The site on alkylmercury lyase from Micrococcaceae, the target, posed a mixed chemical problem. Helix residues A28, A29, F91, L95, A96 and L99 offered an apolar surface made of small and large side chains. Around it lay the acids E27, E100 and E104, the polar S93 and Q103, and loop stretches at G30 and L31. A binder had to cover the greasy part without leaving the polar groups unanswered. The starting minibinder approached with two helices, helix 1 and helix 2. Nothing described here was synthesized or tested: the structures and the effects on binding are all computed.

Target sequence: MTDYELRVIEGCPNTVPALSLFRSALEAAGLPVKRLRVRVVTSERDAQELGFQGSSSFIAAGKDLFPVVPVPAVSCRVYPSAGKMAGVPAFGSLLAAMLESGQEA
Starting binder sequence: MSYNELLVIFLKRLLKILKKYGASQDKIDNIFELLGKEALSYPKIDKKALKQIVNTAIKRLVSDFGPESPITKEYTEFKRENLN

Predicted starting complex, target first:
Amino acid sequence: MTDYELRVIEGCPNTVPALSLFRSALEAAGLPVKRLRVRVVTSERDAQELGFQGSSSFIAAGKDLFPVVPVPAVSCRVYPSAGKMAGVPAFGSLLAAMLESGQEA
Amino acid sequence: MSYNELLVIFLKRLLKILKKYGASQDKIDNIFELLGKEALSYPKIDKKALKQIVNTAIKRLVSDFGPESPITKEYTEFKRENLN
Repeated sequence: MTDYELRVIEGCPNTVPALSLFRSALEAAGLPVKRLRVRVVTSERDAQELGFQGSSSFIAAGKDLFPVVPVPAVSCRVYPSAGKMAGVPAFGSLLAAMLESGQEA
Repeated sequence: MSYNELLVIFLKRLLKILKKYGASQDKIDNIFELLGKEALSYPKIDKKALKQIVNTAIKRLVSDFGPESPITKEYTEFKRENLN
């Protein structure tokens, strides 16, 4: 059973759309939405400890679904989406990433 | 097993098959965009909804890869074996 987490910073304009997207992806996959939790990252120390790669980060079983190689920071992050950079990933990308993260072999 | 659980199984098998045969990430993302949107159009996932989602997947596989592609054939066989 996989735990999902959205990691955000306070006041991030992408929090509401990111949460809506994550809920939609869980629902579309037939997975329980009630397992999704939101964590607010408040300090550089918290960001370092979590390996937080910016707001908003989509987490499954403690792992970032879109791993990148940046310095952890209390900042906003961007994703490629429809040929642009956006504050959330494309819906299909999130859905595929979630399905892949649940496969063991 | 609920039809929500079967939907997860069918979606995961499709992803596995697409990766096995080297489908591009763009095609994978677009396929799951389509299937995810269709899944959201149902208020609940019953057998009819699952059949329709799987049929949509097969139609898209035919369009993207052809009816004779191993991707299309393997997924169609999986449907036949697991969903009457």

The first variant carried D29E, on binder helix 2, and Q52R, on helix 3. The computed entry for D29E with Q52R listed their effect on binding as null, and the working design stayed as it was. D29 had packed against target S93 and hydrogen-bonded to it. E29 kept the hydrogen bond and reached A90 and G92, while V8 elsewhere lost L31. Position 52 had no steady target contact with either residue. The likely reason for the tie is that both acids could serve S93.

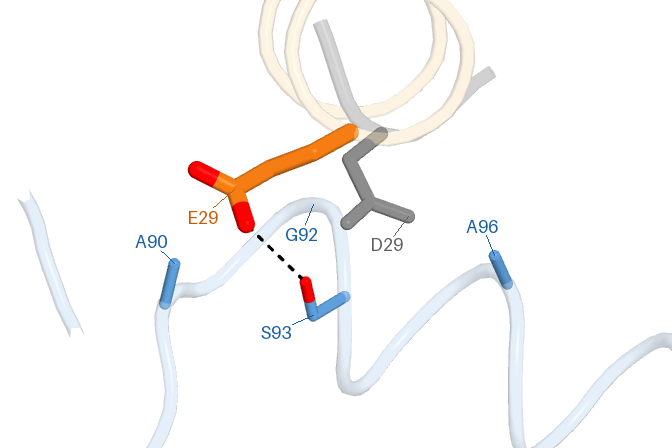
Close-up of D29E near target residues A90, G92, S93 and A96, with the old side chain gray, the new one orange and the target's residues blue. Only one of the repeated predictions is pictured each time, with dashes for its possible hydrogen bonds; the text counts only contacts that most of the models share.

The next variant, again built on the starting design, carried V8K on helix 1 and S63A on helix 3. Should V8K and S63A be made, the prediction was that recognition of the target would continue unaltered; neither edit was kept. V8 had packed on target G30 and L31, and K8 held on to L31 alone. K12 also lost its packing on Q103. Position 63 was away from the target before and after. Presumably the long carbon chain of lysine could still cover L31 despite its charged end.

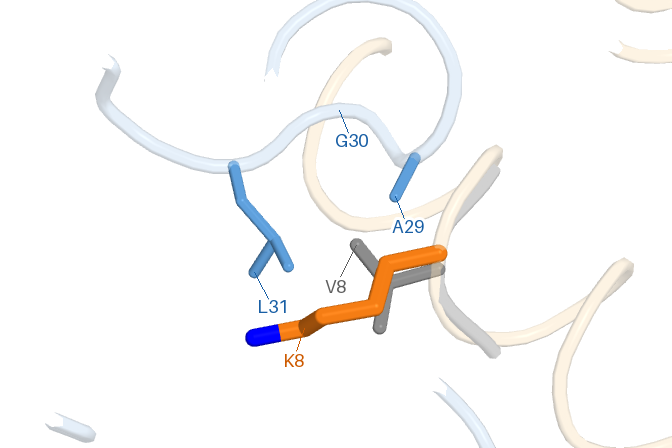
Close-up of V8K near target residues A29, G30 and L31.

L11I, on helix 1, was then paired with E33A, on helix 2. Regarding the target, the L11I and E33A variant was predicted to be a far worse binder than the working design, which went forward unchanged. L11 had packed on L99, while E33 had packed on F91 and used its side chain to hydrogen-bond to the backbone of G92. The model could not place the variant reliably, so no new contacts could be read. Alanine has no polar group with which to replace E33's hydrogen bond, a probable part of the loss, but the pair was not separated.

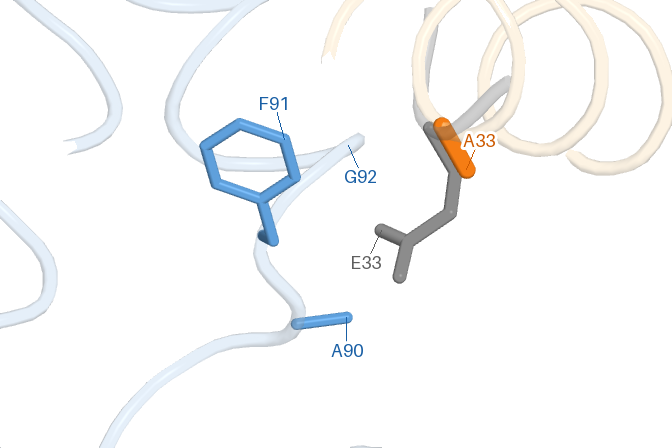
Close-up of E33A near target residues A90, F91 and G92, with the variant laid onto the earlier design's pose.

Another variant joined K19Y on helix 1 to A39L on helix 2. Model output for K19Y with A39L: severely impaired binding to the target, so both edits were dropped. K19 had formed a salt bridge with target E100, and A39 had packed on A28. Neither new side chain could be assigned a trustworthy contact. Tyrosine lacks the positive charge that had paired with E100, and leucine is much bulkier than alanine; either change may have contributed.

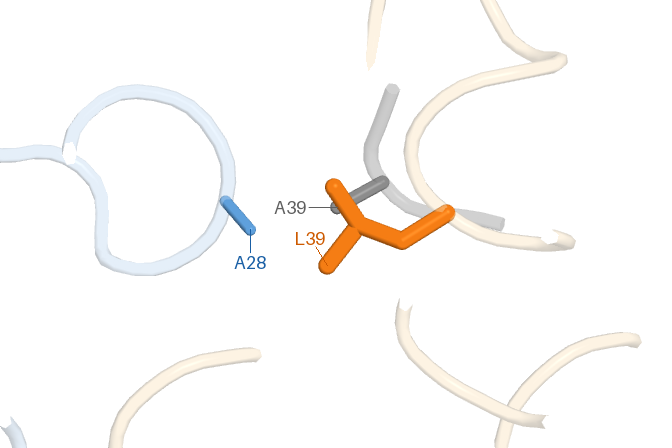
Close-up of A39L near target residue A28.

L11I was tried again, this time with F32M on helix 2. The computed entry for L11I with F32M listed their effect on binding as strongly unfavorable, and the working design was still the starting one. L11 had rested on L99, and F32 had covered L95, A96 and L99 in the middle of the apolar surface. The predicted placement was too uncertain to show what replaced those contacts. Methionine is apolar but not aromatic, so the loss of the flat ring could have mattered; L11I, present in both of its failed pairings, remained equally suspect.

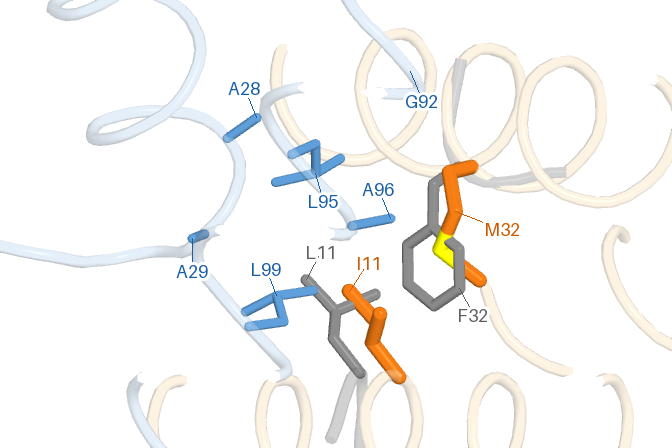
Close-up of F32M and L11I near target residues A28, A29, G92, L95, A96 and L99.

The following variant brought D29E back, now with V8L on helix 1. Should V8L and D29E be made, recognition of the target was predicted to improve, and the two edits were carried forward together. V8 had packed on G30 and L31; L8 packed on L31. E29 again held S93 by a hydrogen bond and packed on A90 and G92. L15 gained A96 and F32 gained G92, although K12 lost both its packing on Q103 and its backbone hydrogen bond to that residue. Since D29E had made no difference beside Q52R, V8L was the likelier source of the gain, perhaps through leucine's larger apolar surface, but it was never tested alone.

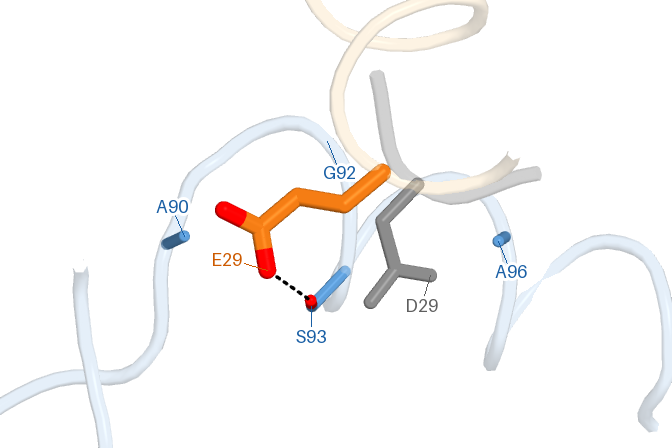
Close-up of D29E near target residues A90, G92, S93 and A96.

On that new working design, L7K and L15A were introduced, both on helix 1. Regarding the target, the L7K and L15A variant was predicted to be a better binder than the working design, and it took over that role. L7 had only grazed A28, A29 and G30, whereas the K7 side chain hydrogen-bonded to the backbone of E27 and A28. L15 had packed on A96, L99 and E100; A15 left only slight contact with L99, E100 and Q103. K12 recovered its backbone hydrogen bond to Q103, but K19 lost its salt bridge with E100 and N4 lost G30. A polar, positively charged chain plausibly suited the edge near E27 better than leucine did, though the share owed to L15A stayed unknown.

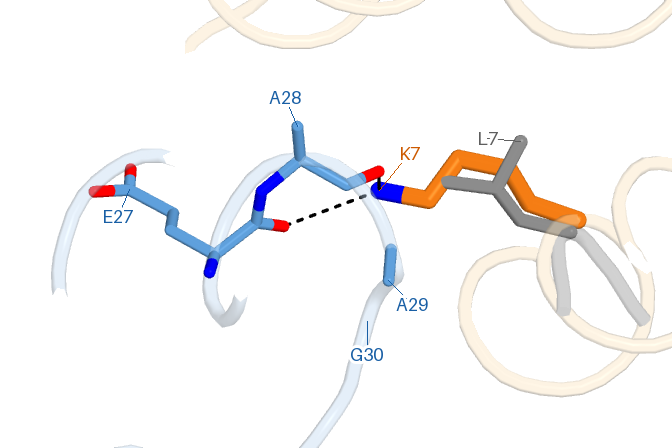
Close-up of L7K near target residues E27, A28, A29 and G30.

K7Q and G36F came next, on helices 1 and 2. Model output for K7Q with G36F: severely impaired binding to the target, and K7 and G36 were retained. The K7 side chain had bonded to the backbone of E27 and A28, while G36 had made only light contact with A28, F91 and L95. No dependable arrangement emerged for the replacements. Glutamine is polar but uncharged and shorter than lysine, and phenylalanine is far larger than glycine; crowding at 36 was a reasonable suspicion, not an isolated cause.

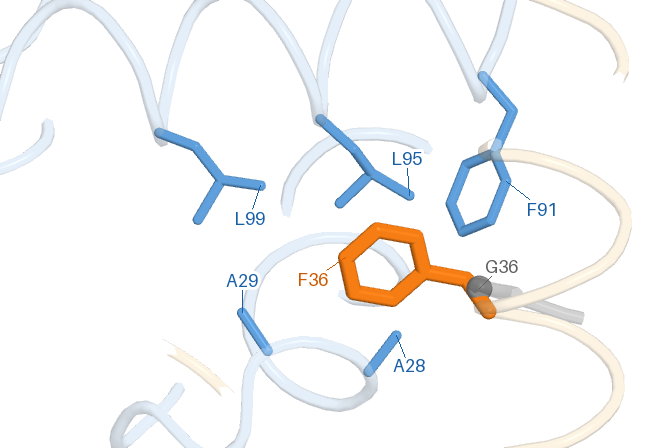
Close-up of G36F near target residues A28, A29, F91, L95 and L99.

Two helix 2 positions changed together in F32A and G36K. The computed entry for F32A with G36K listed their effect on binding as strongly unfavorable, so neither entered the working design. F32 had packed on G92, L95, A96 and L99, and G36 had sat lightly against A28, F91 and L95. The variant's position on the target was unresolved. Alanine would expose much of the apolar surface that the phenylalanine ring had covered, a likely cost, while G36K added a bulky charged chain whose own effect could not be separated.

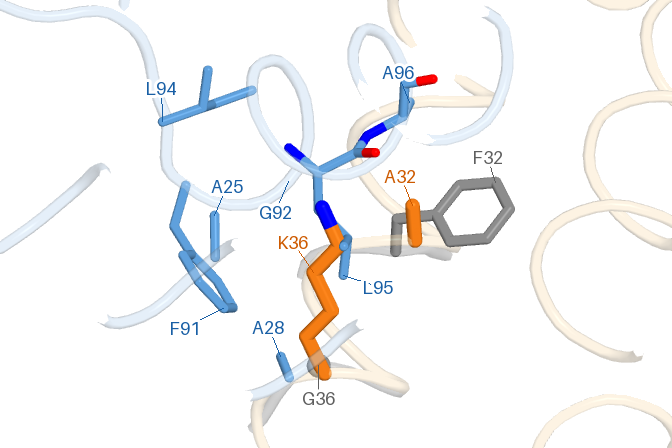
Close-up of F32A and G36K near target residues A25, A28, F91, G92, L94, L95 and A96, with the variant laid onto the earlier design's pose.

N4P, on helix 1, was combined with E29D, which returned position 29 to its starting residue. Should N4P and E29D be made, the prediction was that recognition of the target would continue unaltered, and N4 and E29 stayed. N4 had just touched G30, and P4 had no steady contact. D29 kept the hydrogen bond and packing on S93 but gave up A90 and G92. Elsewhere K19 packed on E100, Q25 hydrogen-bonded to E100, and E33 packed on G92, while F32 lost G92. The shared acidity of aspartate and glutamate probably explains why S93 remained satisfied.

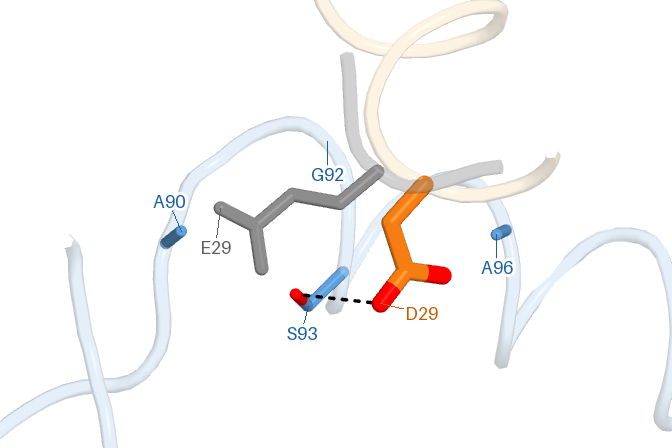
Close-up of E29D near target residues A90, G92, S93 and A96.

A39E and L40Y altered neighbors on helix 2. Regarding the target, the A39E and L40Y variant was predicted to be a worse binder than the working design, which was left alone. A39 had packed on A28, and L40 on E27, A28 and F91. Neither E39 nor Y40 kept a steady target contact, and K7 lost its hydrogen bond to the backbone of E27; A15 gained packing on L99. The larger, charged glutamate was probably a poor match for the small, apolar A28, but the data could not divide the blame between the two edits.

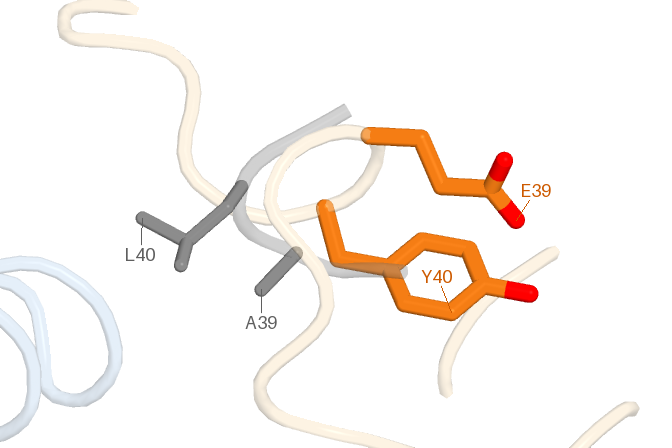
Close-up of L40Y and A39E, with the old binder laid onto the new pose and no target residue close enough to be drawn.

L11R on helix 1 was then matched with A39V on helix 2. Model output for L11R with A39V: severely impaired binding to the target, and both original residues were kept. L11 had packed on L99 and A39 on A28. The computed pose was too unsure to give either new side chain a partner. Arginine put a charge where an apolar chain had met the apolar L99, a plausible source of trouble, although the bulkier valine at 39 changed at the same time.

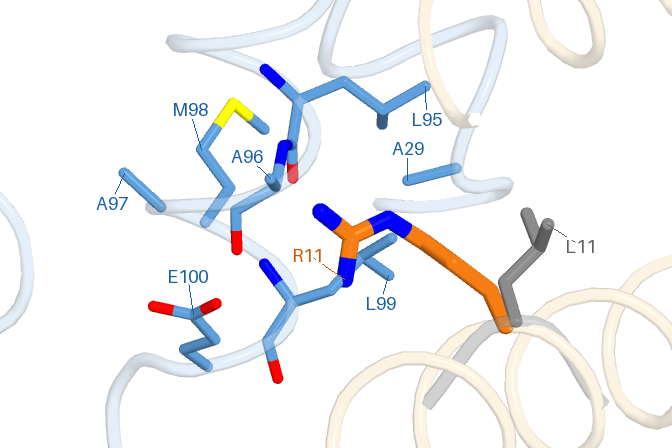
Close-up of L11R near target residues A29, L95, A96, A97, M98, L99 and E100, with the variant laid onto the earlier design's pose.

K7F on helix 1 and F32H on helix 2 formed another pair. The computed entry for K7F with F32H listed their effect on binding as strongly unfavorable, leaving the working design intact. The K7 side chain had hydrogen-bonded to the backbone of E27 and A28, and F32 had packed on G92, L95, A96 and L99. Nothing firm could be said of where F7 and H32 went. Histidine keeps an aromatic ring but is more polar than phenylalanine, which may have suited the apolar surface less; F7 also lacked K7's hydrogen-bonding group.

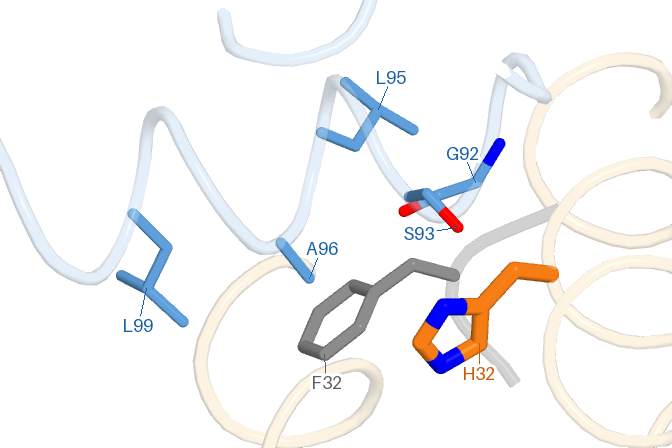
Close-up of F32H near target residues G92, S93, L95, A96 and L99.

L11Y and A39K were made together on helices 1 and 2. Regarding the target, the L11Y and A39K variant was predicted to be a worse binder than the working design, and it was not adopted. Y11 still packed on L99, as L11 had. K39, by contrast, had no steady contact where A39 had packed on A28. Contacts also disappeared between K7 and the backbone of E27, L8 and A29, and L40 and E27. With L99 still covered, the long charged chain at 39 was the more likely problem, though this remained an inference from a double edit.

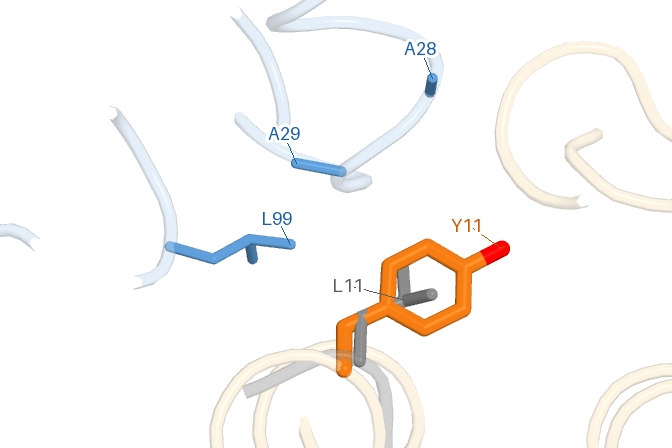
Close-up of L11Y near target residues A28, A29 and L99.

L8K on helix 1 accompanied L40A on helix 2. Should L8K and L40A be made, recognition of the target was predicted to deteriorate sharply, so L8 and L40 remained. L8 had packed on A29 and L31, and L40 on E27, A28 and F91. The model settled on no reliable placement for the pair. Lysine at 8 had been tolerated in the starting design, which cast more suspicion on L40A and its lost apolar bulk, but the surrounding sequence had since changed.

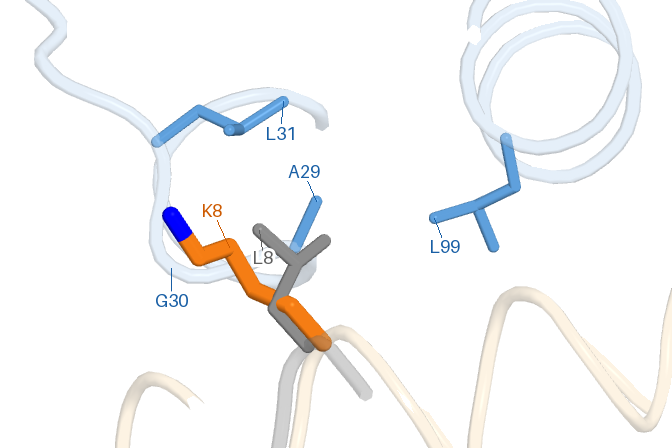
Close-up of L8K near target residues A29, G30, L31 and L99.

K7L and L11G both fell on helix 1, with K7L restoring the starting residue. Model output for K7L with L11G: severely impaired binding to the target, and neither edit was accepted. The K7 side chain had bonded to the backbone of E27 and A28, and L11 had packed on L99. Again the new contacts could not be established. Leucine at 7 had been workable in the starting design, so L11G, which removed the side chain facing L99, was the stronger suspect, without being proven so.

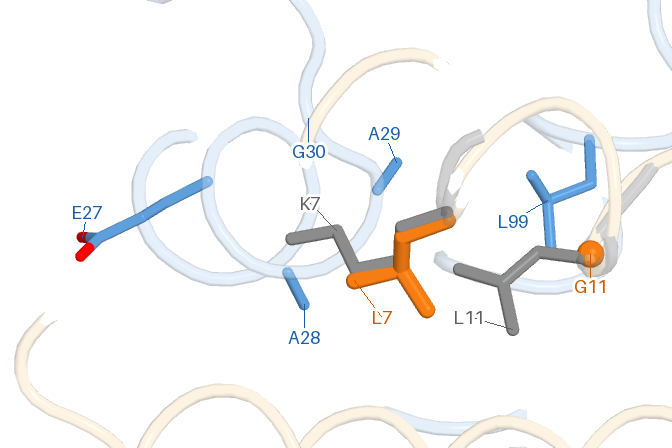
Close-up of K7L and L11G near target residues E27, A28, A29, G30 and L99, with the variant laid onto the earlier design's pose.

The best design overall was therefore the variant that combined L7K, V8L, L15A and D29E. It was predicted to bind far better than the starting design, and its modelled interface was confident.

Final binder sequence: MSYNELKLIFLKRLAKILKKYGASQDKIENIFELLGKEALSYPKIDKKALKQIVNTAIKRLVSDFGPESPITKEYTEFKRENLN

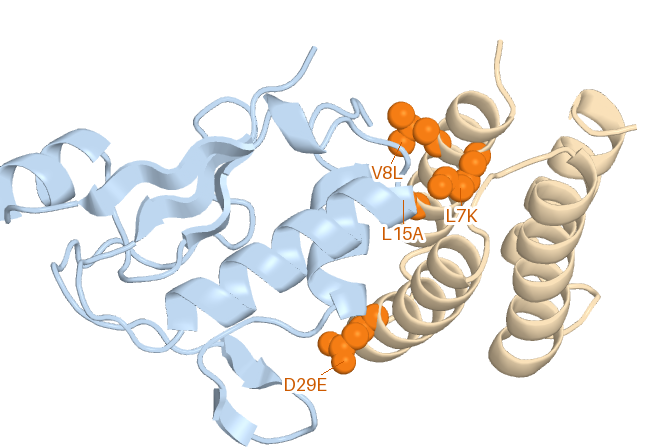
The whole final complex, with the target pale blue, the binder pale orange and the side chains that differ from the start shown as orange spheres.

For this target, the predictions favored an apolar core on the binder with polar groups at its edges. F32 was the broadest contact, covering G92, L95, A96 and L99; methionine, alanine and histidine all appeared in much weaker variants, so a large, apolar aromatic was the safest choice. L11 belonged against L99: isoleucine, arginine and glycine accompanied heavy losses, while tyrosine kept the contact in a variant that was still worse. L40 supplied apolar bulk to E27, A28 and F91, and neither tyrosine nor alanine came through well.

Small residues mattered too. A39 sat against A28, and every larger replacement, whether apolar or charged, came with a loss. G36 was best left as glycine, since both phenylalanine and lysine appeared in failed pairs.

At the edges, position 29 wanted an acid for S93, with aspartate and glutamate nearly interchangeable. E33 was worth keeping for F91 and the backbone of G92. K7 was favored for its side-chain hydrogen bonds to the backbone of E27 and A28, and leucine at 8 for A29 and L31, though lysine at 8 was once neutral. A15 arrived with K7, so its own merit was unresolved. K12 contributed packing on L99 and a backbone hydrogen bond to Q103, but was never varied. The K19 salt bridge with E100 looked helpful but not essential, because the best design did without it.

The main things to avoid were charge or missing bulk against the apolar surface, and added bulk at 36 or 39. Nearly all of these lessons came from paired edits, so they are best read as strong hints about positions, not as measured effects of single residues.